Scientist: The target is a DUF3024 domain-containing protein from Vibrio.

Its sequence is MSVVNLILHQLEKAAELACHRRNQNLPFEVGTANYAVVEQGVVFMQNHYKMDSNHSDYSSVVAKITYTEHPLYWSLWLRQETQGTETWIPYEYLSGSRTLKEVIEVVVMDPHNSIWFQK

The starting binder is NSSSEENLEDLIIFLREVMELMRKMANSATPEEKARYLKIIEQVVEEFIRISIELAELEAEEEEAQQ

Backbone model:
């Protein structure tokens, strides 16, 4: 069933808003927030500018929001690298919510500086 | 206004999904199957209304912050 397309489209709009709000408040030197749609979710990434490269950008995947339906529930995950292995771990301070707005506000505000500025 | 165009697109996607579920319900062979589709429709409608309100609140807060 294509019910996923409806919810995913709404999530994409929320992710675009989140990245826009992040970018309004970020110094140029830290790069830009962006997102991509994946199966049943969105991933967030930080685009970086490196001083000693040929100005090629690179992206670091930092977080994702996934959802389940009936009832609609949103989960927030952080990208973590441990000893060369990358995994998704639940965001400790808000692993999920019935309210998309609550999850989006956490991504935007990053109150513990652990979503966008890892390591 | 691109926000209005996006809202219209969202409404079209929503209506298309509901209409497809209604079509499946109309083509169902048993009352039990029809009732199951009706419950799915009710859930889809409730979920879309709720997320639409949340998005509208987020958009309104962004517009107010820019005034």
């Amino acid at each position: 069933m294509s019910v996923v397309n409806l919810i995913l489209h709404q999530l994409e709009k929320a992710a675009e808003l989140a990245c826009h709000r992040r970018n309004q408040n970020l110094p140029f030197e830290v790069g830009t927030a962006n997102y991509a749609v994946v199966e049943q979710g969105v991933v967030f990434m930080q685009n970086h500018y490196k001083m000693d490269s040929n100005h090629s950008d690179y992206s670091s995947v930092v977080a994702k929001i996934t959802y389940t339906e009936h009832p609609l529930y949103w989960s927030l995950w952080l990208r973590q690298e441990t000893q060369g292995t990358e995994t998704w771990i639940p965001y400790e301070y808000l692993s999920g919510s019935r309210t998309l707005k609550e999850v989006i506000e956490v991504v935007v505000m990053d109150p513990h500086n652990s979503i966008w500025f890892q390591k | 206004n691109s926000s209005s165009e996006e809202n219209l697109e969202d409404l079209i996607i929503f209506l298309r999904e509901v209409m497809e579920l209604m079509r499946k319900m109309a083509n169902s062979a048993t009352p039990e199957e029809k009732a199951r589709y009706l419950k799915i429709i009710e859930q889809v409608v409730e979920e879309f209304i709720r997320i639409s309100i949340e998005l509208a609140e987020l958009e309104a807060e962004e517009e107010e912050a820019q005034q």

All structures and binding outcomes here are computed predictions, not experimental measurements.

What do L55S and E62Y together do to binding?

Colleague: They are predicted to impair it severely. In the starting binder's second helix, L55 rests against target Q10, K13 and A14, and E62 against target L17, H20 and R21. The variant has no reliable placement, so its contacts are unknown. Serine may be too small and polar to replace the leucine. The starting design remains the parent.

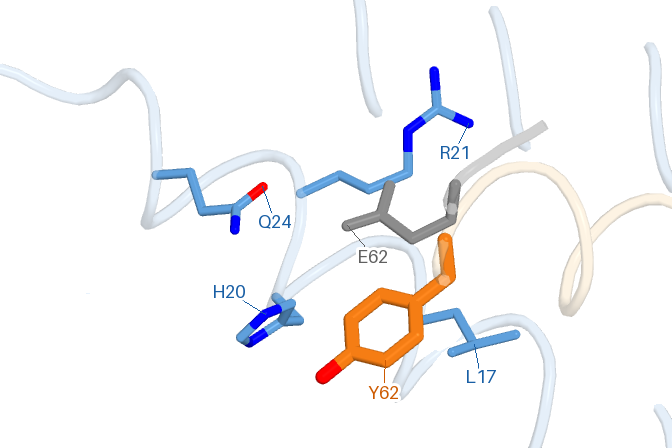
Binder E62Y beside target L17, H20, R21 and Q24, with the old side chain gray, the new one orange and target residues blue. In every panel, a dashed line is a polar contact in that particular model; the discussion ignores those that don't recur across predictions.

Scientist: Are L21D and E61D favourable or unfavourable?

Colleague: Strongly unfavourable in the prediction, with no dependable pose. Binder L21, in the first helix, has no consistent target contact, so a charge there might disturb the binder's own fold. Binder E61 forms a salt bridge with target K101, which the shorter aspartate may struggle to reach.

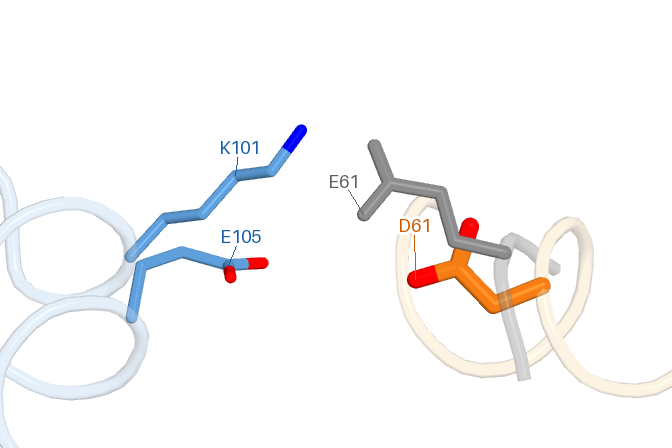
Binder E61D near target K101 and E105, overlaid on the parent's pose.

Scientist: Are Q43E, E47K, E54K and E57N likely to strengthen binding?

Colleague: No, they probably weaken it greatly. In the parent, Q43 touches target H70, E47 hydrogen-bonds to the target backbone at H70 and L72, E54 does so at L100 and K101, and E57 pairs with target K101. The variant's placement is uncertain. Lysine cannot accept hydrogen bonds as glutamate does, and may be repelled near target K101.

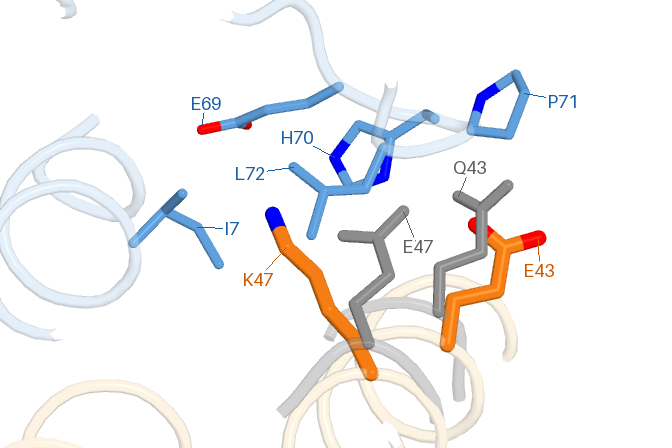
Binder E47K and Q43E near target H70, P71 and L72, overlaid on the parent's pose.

Scientist: Do L55S and Q66T undermine what the parent does well?

Colleague: Yes, predicted binding falls sharply, and no clear pose emerges. Binder Q66 only grazes target H20 and Q24. Both variants containing L55S fare badly, which points toward the lost leucine packing, although neither isolates it.

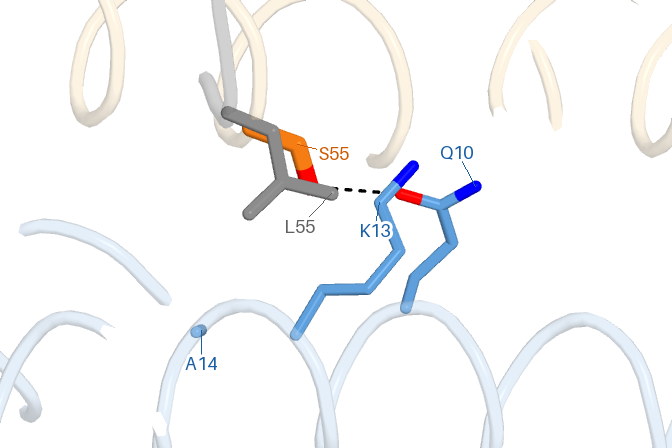
Binder L55S beside target Q10, K13 and A14.

Scientist: How do I13T and E62K affect binding?

Colleague: They are expected to impair it greatly, leaving no trustworthy pose. Binder I13 brushes target L6, and threonine offers less hydrophobic surface. Lysine at binder position 62 would bring a positive charge near target R21. Either could contribute.

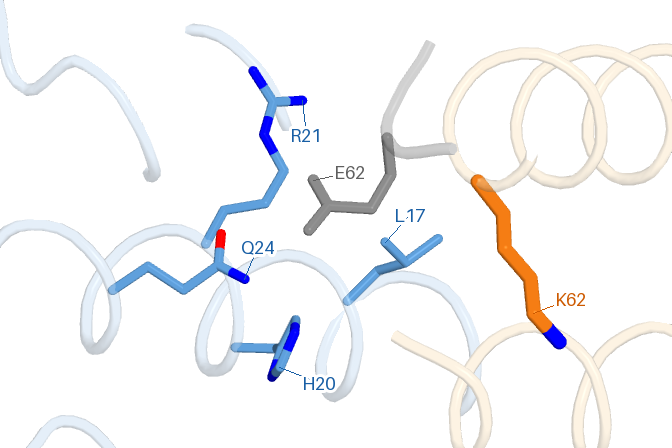
Binder E62K near target L17, H20 and R21, overlaid on the parent's pose.

Scientist: Is E17K with Q43M favourable or unfavourable?

Colleague: Neither; the prediction looks neutral. Binder M43 lies against target H70 as the glutamine does, while K17 gives up a marginal contact with target L6. Binder I51 trades target L100 for L72, and binder D10 loses its hydrogen bond to target Q10. The parent stays.

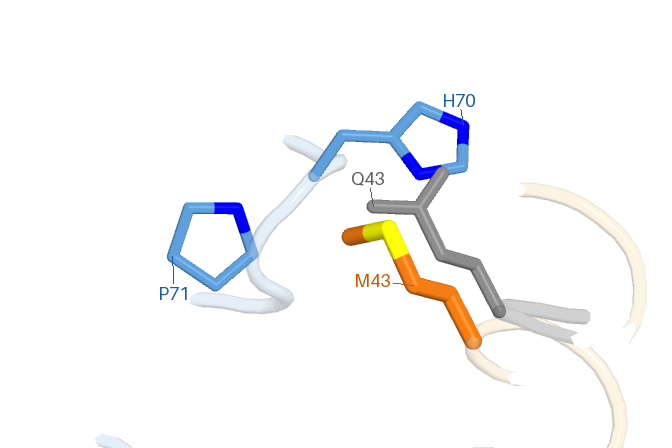
Binder Q43M beside target H70 and P71.

Scientist: Would L21V, E54S, L58I and E61D strengthen binding?

Colleague: No, they probably weaken it a great deal, and the pose is unresolved. The parent's E54, L58 and E61 all engage target K101, with L58 also against target I104. Shortening both acids and reshaping the leucine may dismantle that patch, while L21V could affect the binder's own packing.

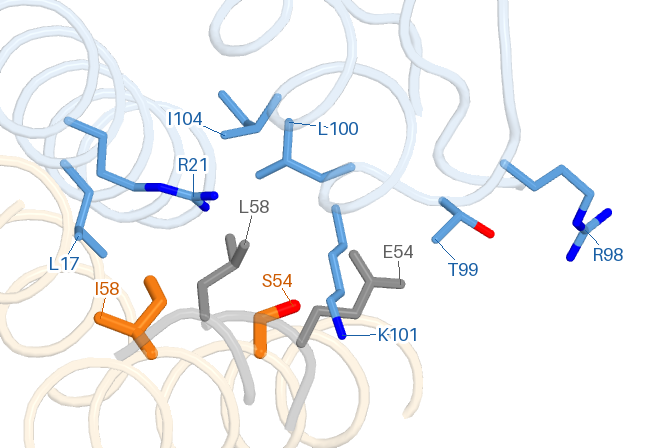
Binder E54S and L58I near target L100, K101 and I104, overlaid on the parent's pose.

Scientist: Do E17M and R50E undercut the parent?

Colleague: Yes, heavily, according to the prediction, which cannot place the variant reliably. Binder E17 only skims target L6, and binder R50 sits near target R98, so reversing its charge might seem helpful. The parent's contacts do not explain this result.

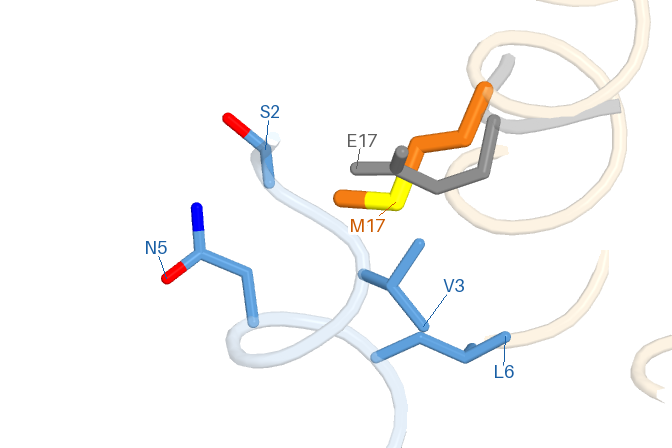
Binder E17M near target S2, V3, N5 and L6, overlaid on the parent's pose.

Scientist: What happens with F14Y, Q43R, L58I and E61Q?

Colleague: Modelled binding is much poorer, without a convincing pose. In the parent, F14 meets target L6, Q43 meets target H70, and L58 and E61 engage target K101. A lost salt bridge, altered packing or the added positive charge could each matter, and their effects cannot be separated.

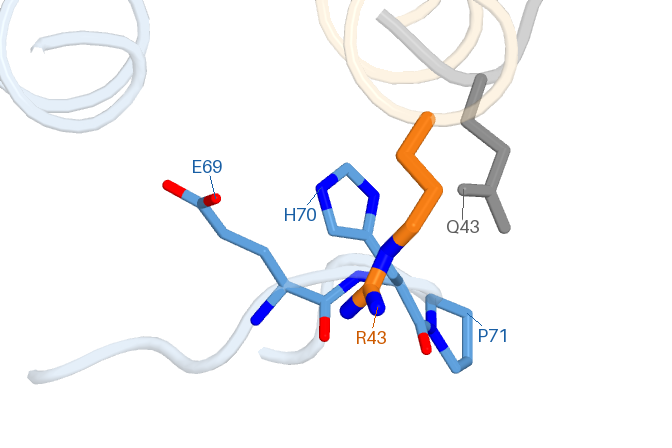
Binder Q43R near target E69, H70 and P71, overlaid on the parent's pose.

Scientist: Are E6S and Q43E favourable or unfavourable?

Colleague: Favourable in the prediction, and this variant becomes the parent. Binder S6 hydrogen-bonds to target K13, which the glutamate hardly reaches, and binder E43 turns simple packing against target H70 into a hydrogen bond. Together these appear to outweigh the loss of binder D10's bond to target Q10, E47's to the target backbone at L72, and I51's contact with target L100.

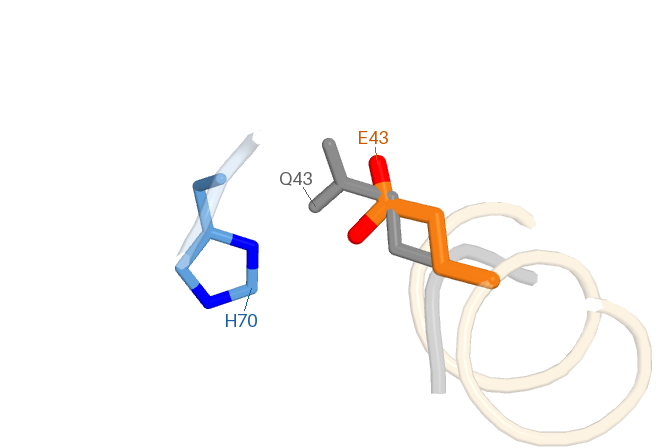
Binder Q43E beside target H70.

Scientist: Are S6K and F14Y likely to tighten binding?

Colleague: No, they probably loosen it considerably. Binder K6 loses the serine's hydrogen bond and only brushes target K13 and E16, perhaps because the two lysines repel. Binder Y14 still lies against target L6, though its added hydroxyl may carry a cost.

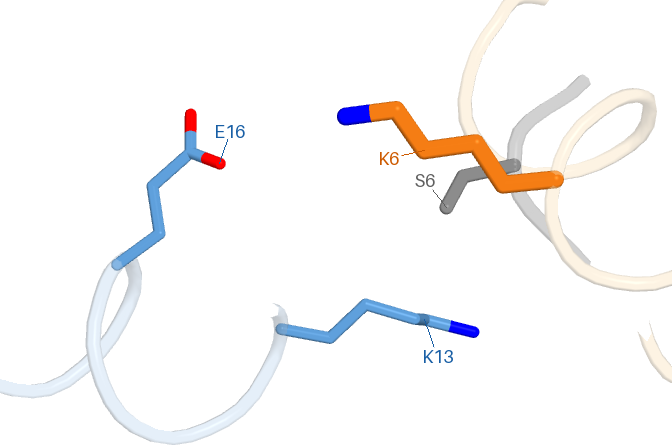
Binder S6K beside target K13 and E16.

Scientist: Do D10S and F14L undermine the parent's strengths?

Colleague: Yes, the predicted loss is large, and the placement becomes uncertain. Binder D10 hydrogen-bonds to target H9 and forms a salt bridge with target K13. Serine removes that charge, while leucine may cover target L6 less well than phenylalanine. The pair does not show which matters more.

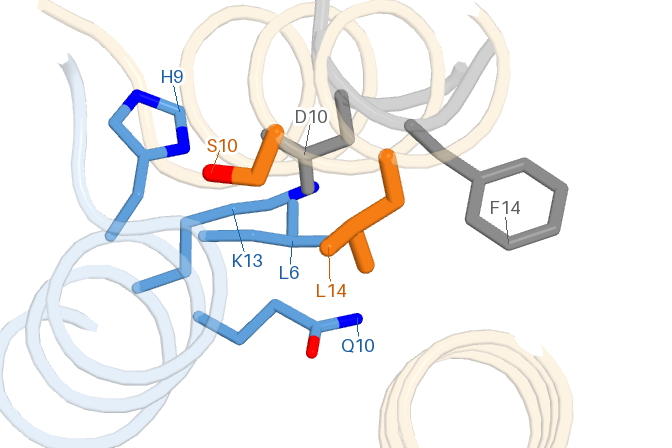
Binder D10S and F14L near target L6, H9 and K13, overlaid on the parent's pose.

Scientist: What do D10G, I13L, E17A and E62V do to binding?

Colleague: They are predicted to enhance it greatly, and all four pass into the new parent. Binder G10 gives up the salt bridge to target K13 but bonds to target H9 through its backbone. Binder L13 meets target N5 in place of V4, keeping L6 and H9. Binder A17 settles against target S2 and V3, whereas the glutamate only grazes L6. Binder V62 loses a hydrogen bond to target H20, but lies against target L17, H20 and R21, its backbone bonding to Q24.

Binder S6 also trades its bond to target K13 for a backbone bond to H9, binder E9 reaches target H9, and binder E20 bonds to target S2's backbone. Smaller side chains may let the first helix sit closer, though no single mutation can take the credit.

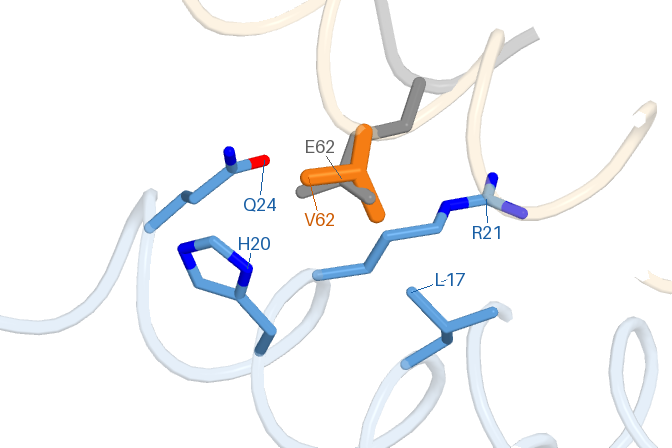
Binder E62V beside target L17, H20, R21 and Q24.

Scientist: Is R16E with E54F favourable or unfavourable?

Colleague: Unfavourable, as modelled. Binder position 16 hardly touches target S2 either way. Binder F54 lies against target K101, I104 and E105, but cannot make the glutamate's hydrogen bonds to the target backbone at L100 and K101. Binder G10 and E43 also lose their bonds to target H9 and H70. New bonds from binder E47 to target W74 and L100 apparently do not compensate.

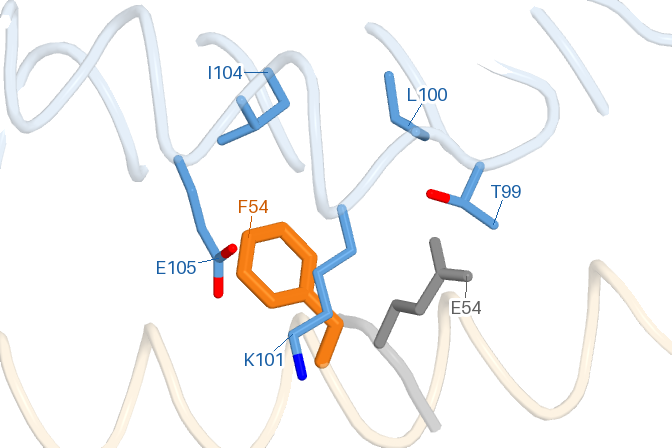
Binder E54F beside target L100, K101, I104 and E105.

Scientist: Are I40H and F48Y likely to strengthen binding?

Colleague: No, they are probably neutral, and neither is kept. In the binder's second helix, position 40 still contacts target H70 and position 48 still covers target L6. Both sites seem to accept added polarity when the packing survives.

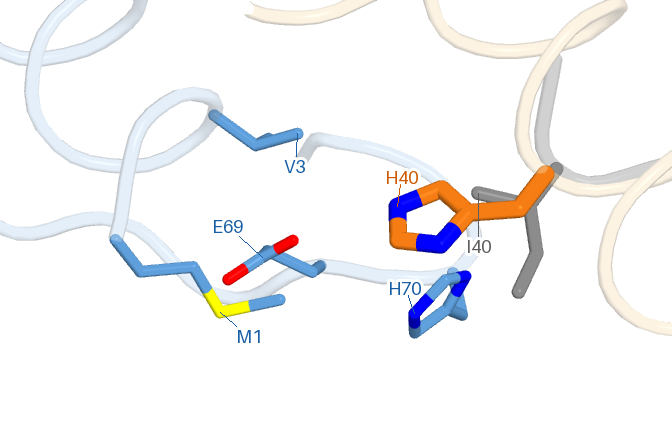
Binder I40H beside target M1, V3, E69 and H70.

Scientist: Do R16K and E61Q undermine the parent?

Colleague: No, the variant is predicted to keep pace, and the parent stays. Binder K16, like the arginine, only skims target S2. Binder Q61 replaces salt bridges to target R21 and K101 with hydrogen bonds to target R21 and E105. Relief from repulsion by E105 may balance the lost attraction.

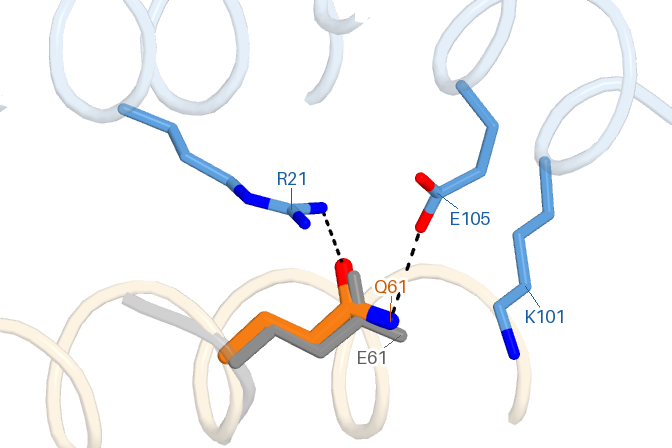
Binder E61Q beside target R21, K101 and E105.

Scientist: Which design comes out best overall?

Colleague: The one carrying E6S, D10G, I13L, E17A, Q43E and E62V, which has a confidently modelled interface and is predicted to bind far better than the start.

Its sequence is NSSSESNLEGLILFLRAVMELMRKMANSATPEEKARYLKIIEEVVEEFIRISIELAELEAEVEEAQQ

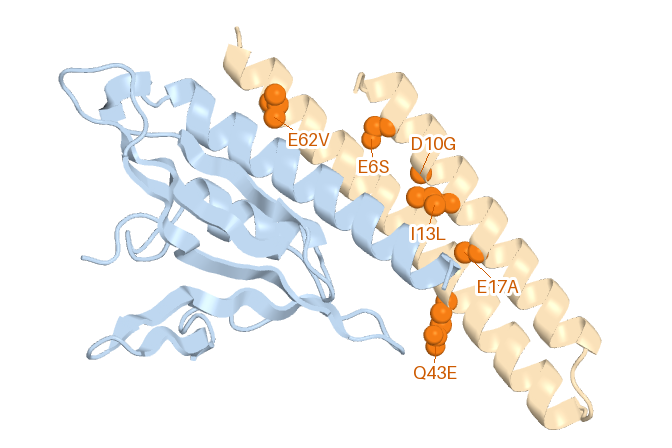
The whole final complex, with the target pale blue, the binder pale orange and side chains that differ from the start as orange spheres.

Scientist: What does this target want from a binder?

Colleague: The predictions favour a first helix fitted against the target from S2 to K13. That means small residues at binder positions 6, 10 and 17, hydrophobic L13 and F14 over target L6, and polar N7 and E20 bonding to target K13 and S2.

On the binder's second helix, they favour glutamates at 43, 47 and 54 for hydrogen bonds to target H70 and the target backbone at L72, L100 and K101, with binder E57 pairing with K101. Binder F48, I51, L55, L58 and V62 supply hydrophobic packing. Histidine at binder position 40, tyrosine at 48 and glutamine at 61 appear tolerated.

The predictions argue against serine at binder position 55, replacing F14 or E54, aspartate at 21, and lysine at 6, 47 or 62. Each of these comes with other mutations, so the cautions are inferences from combinations.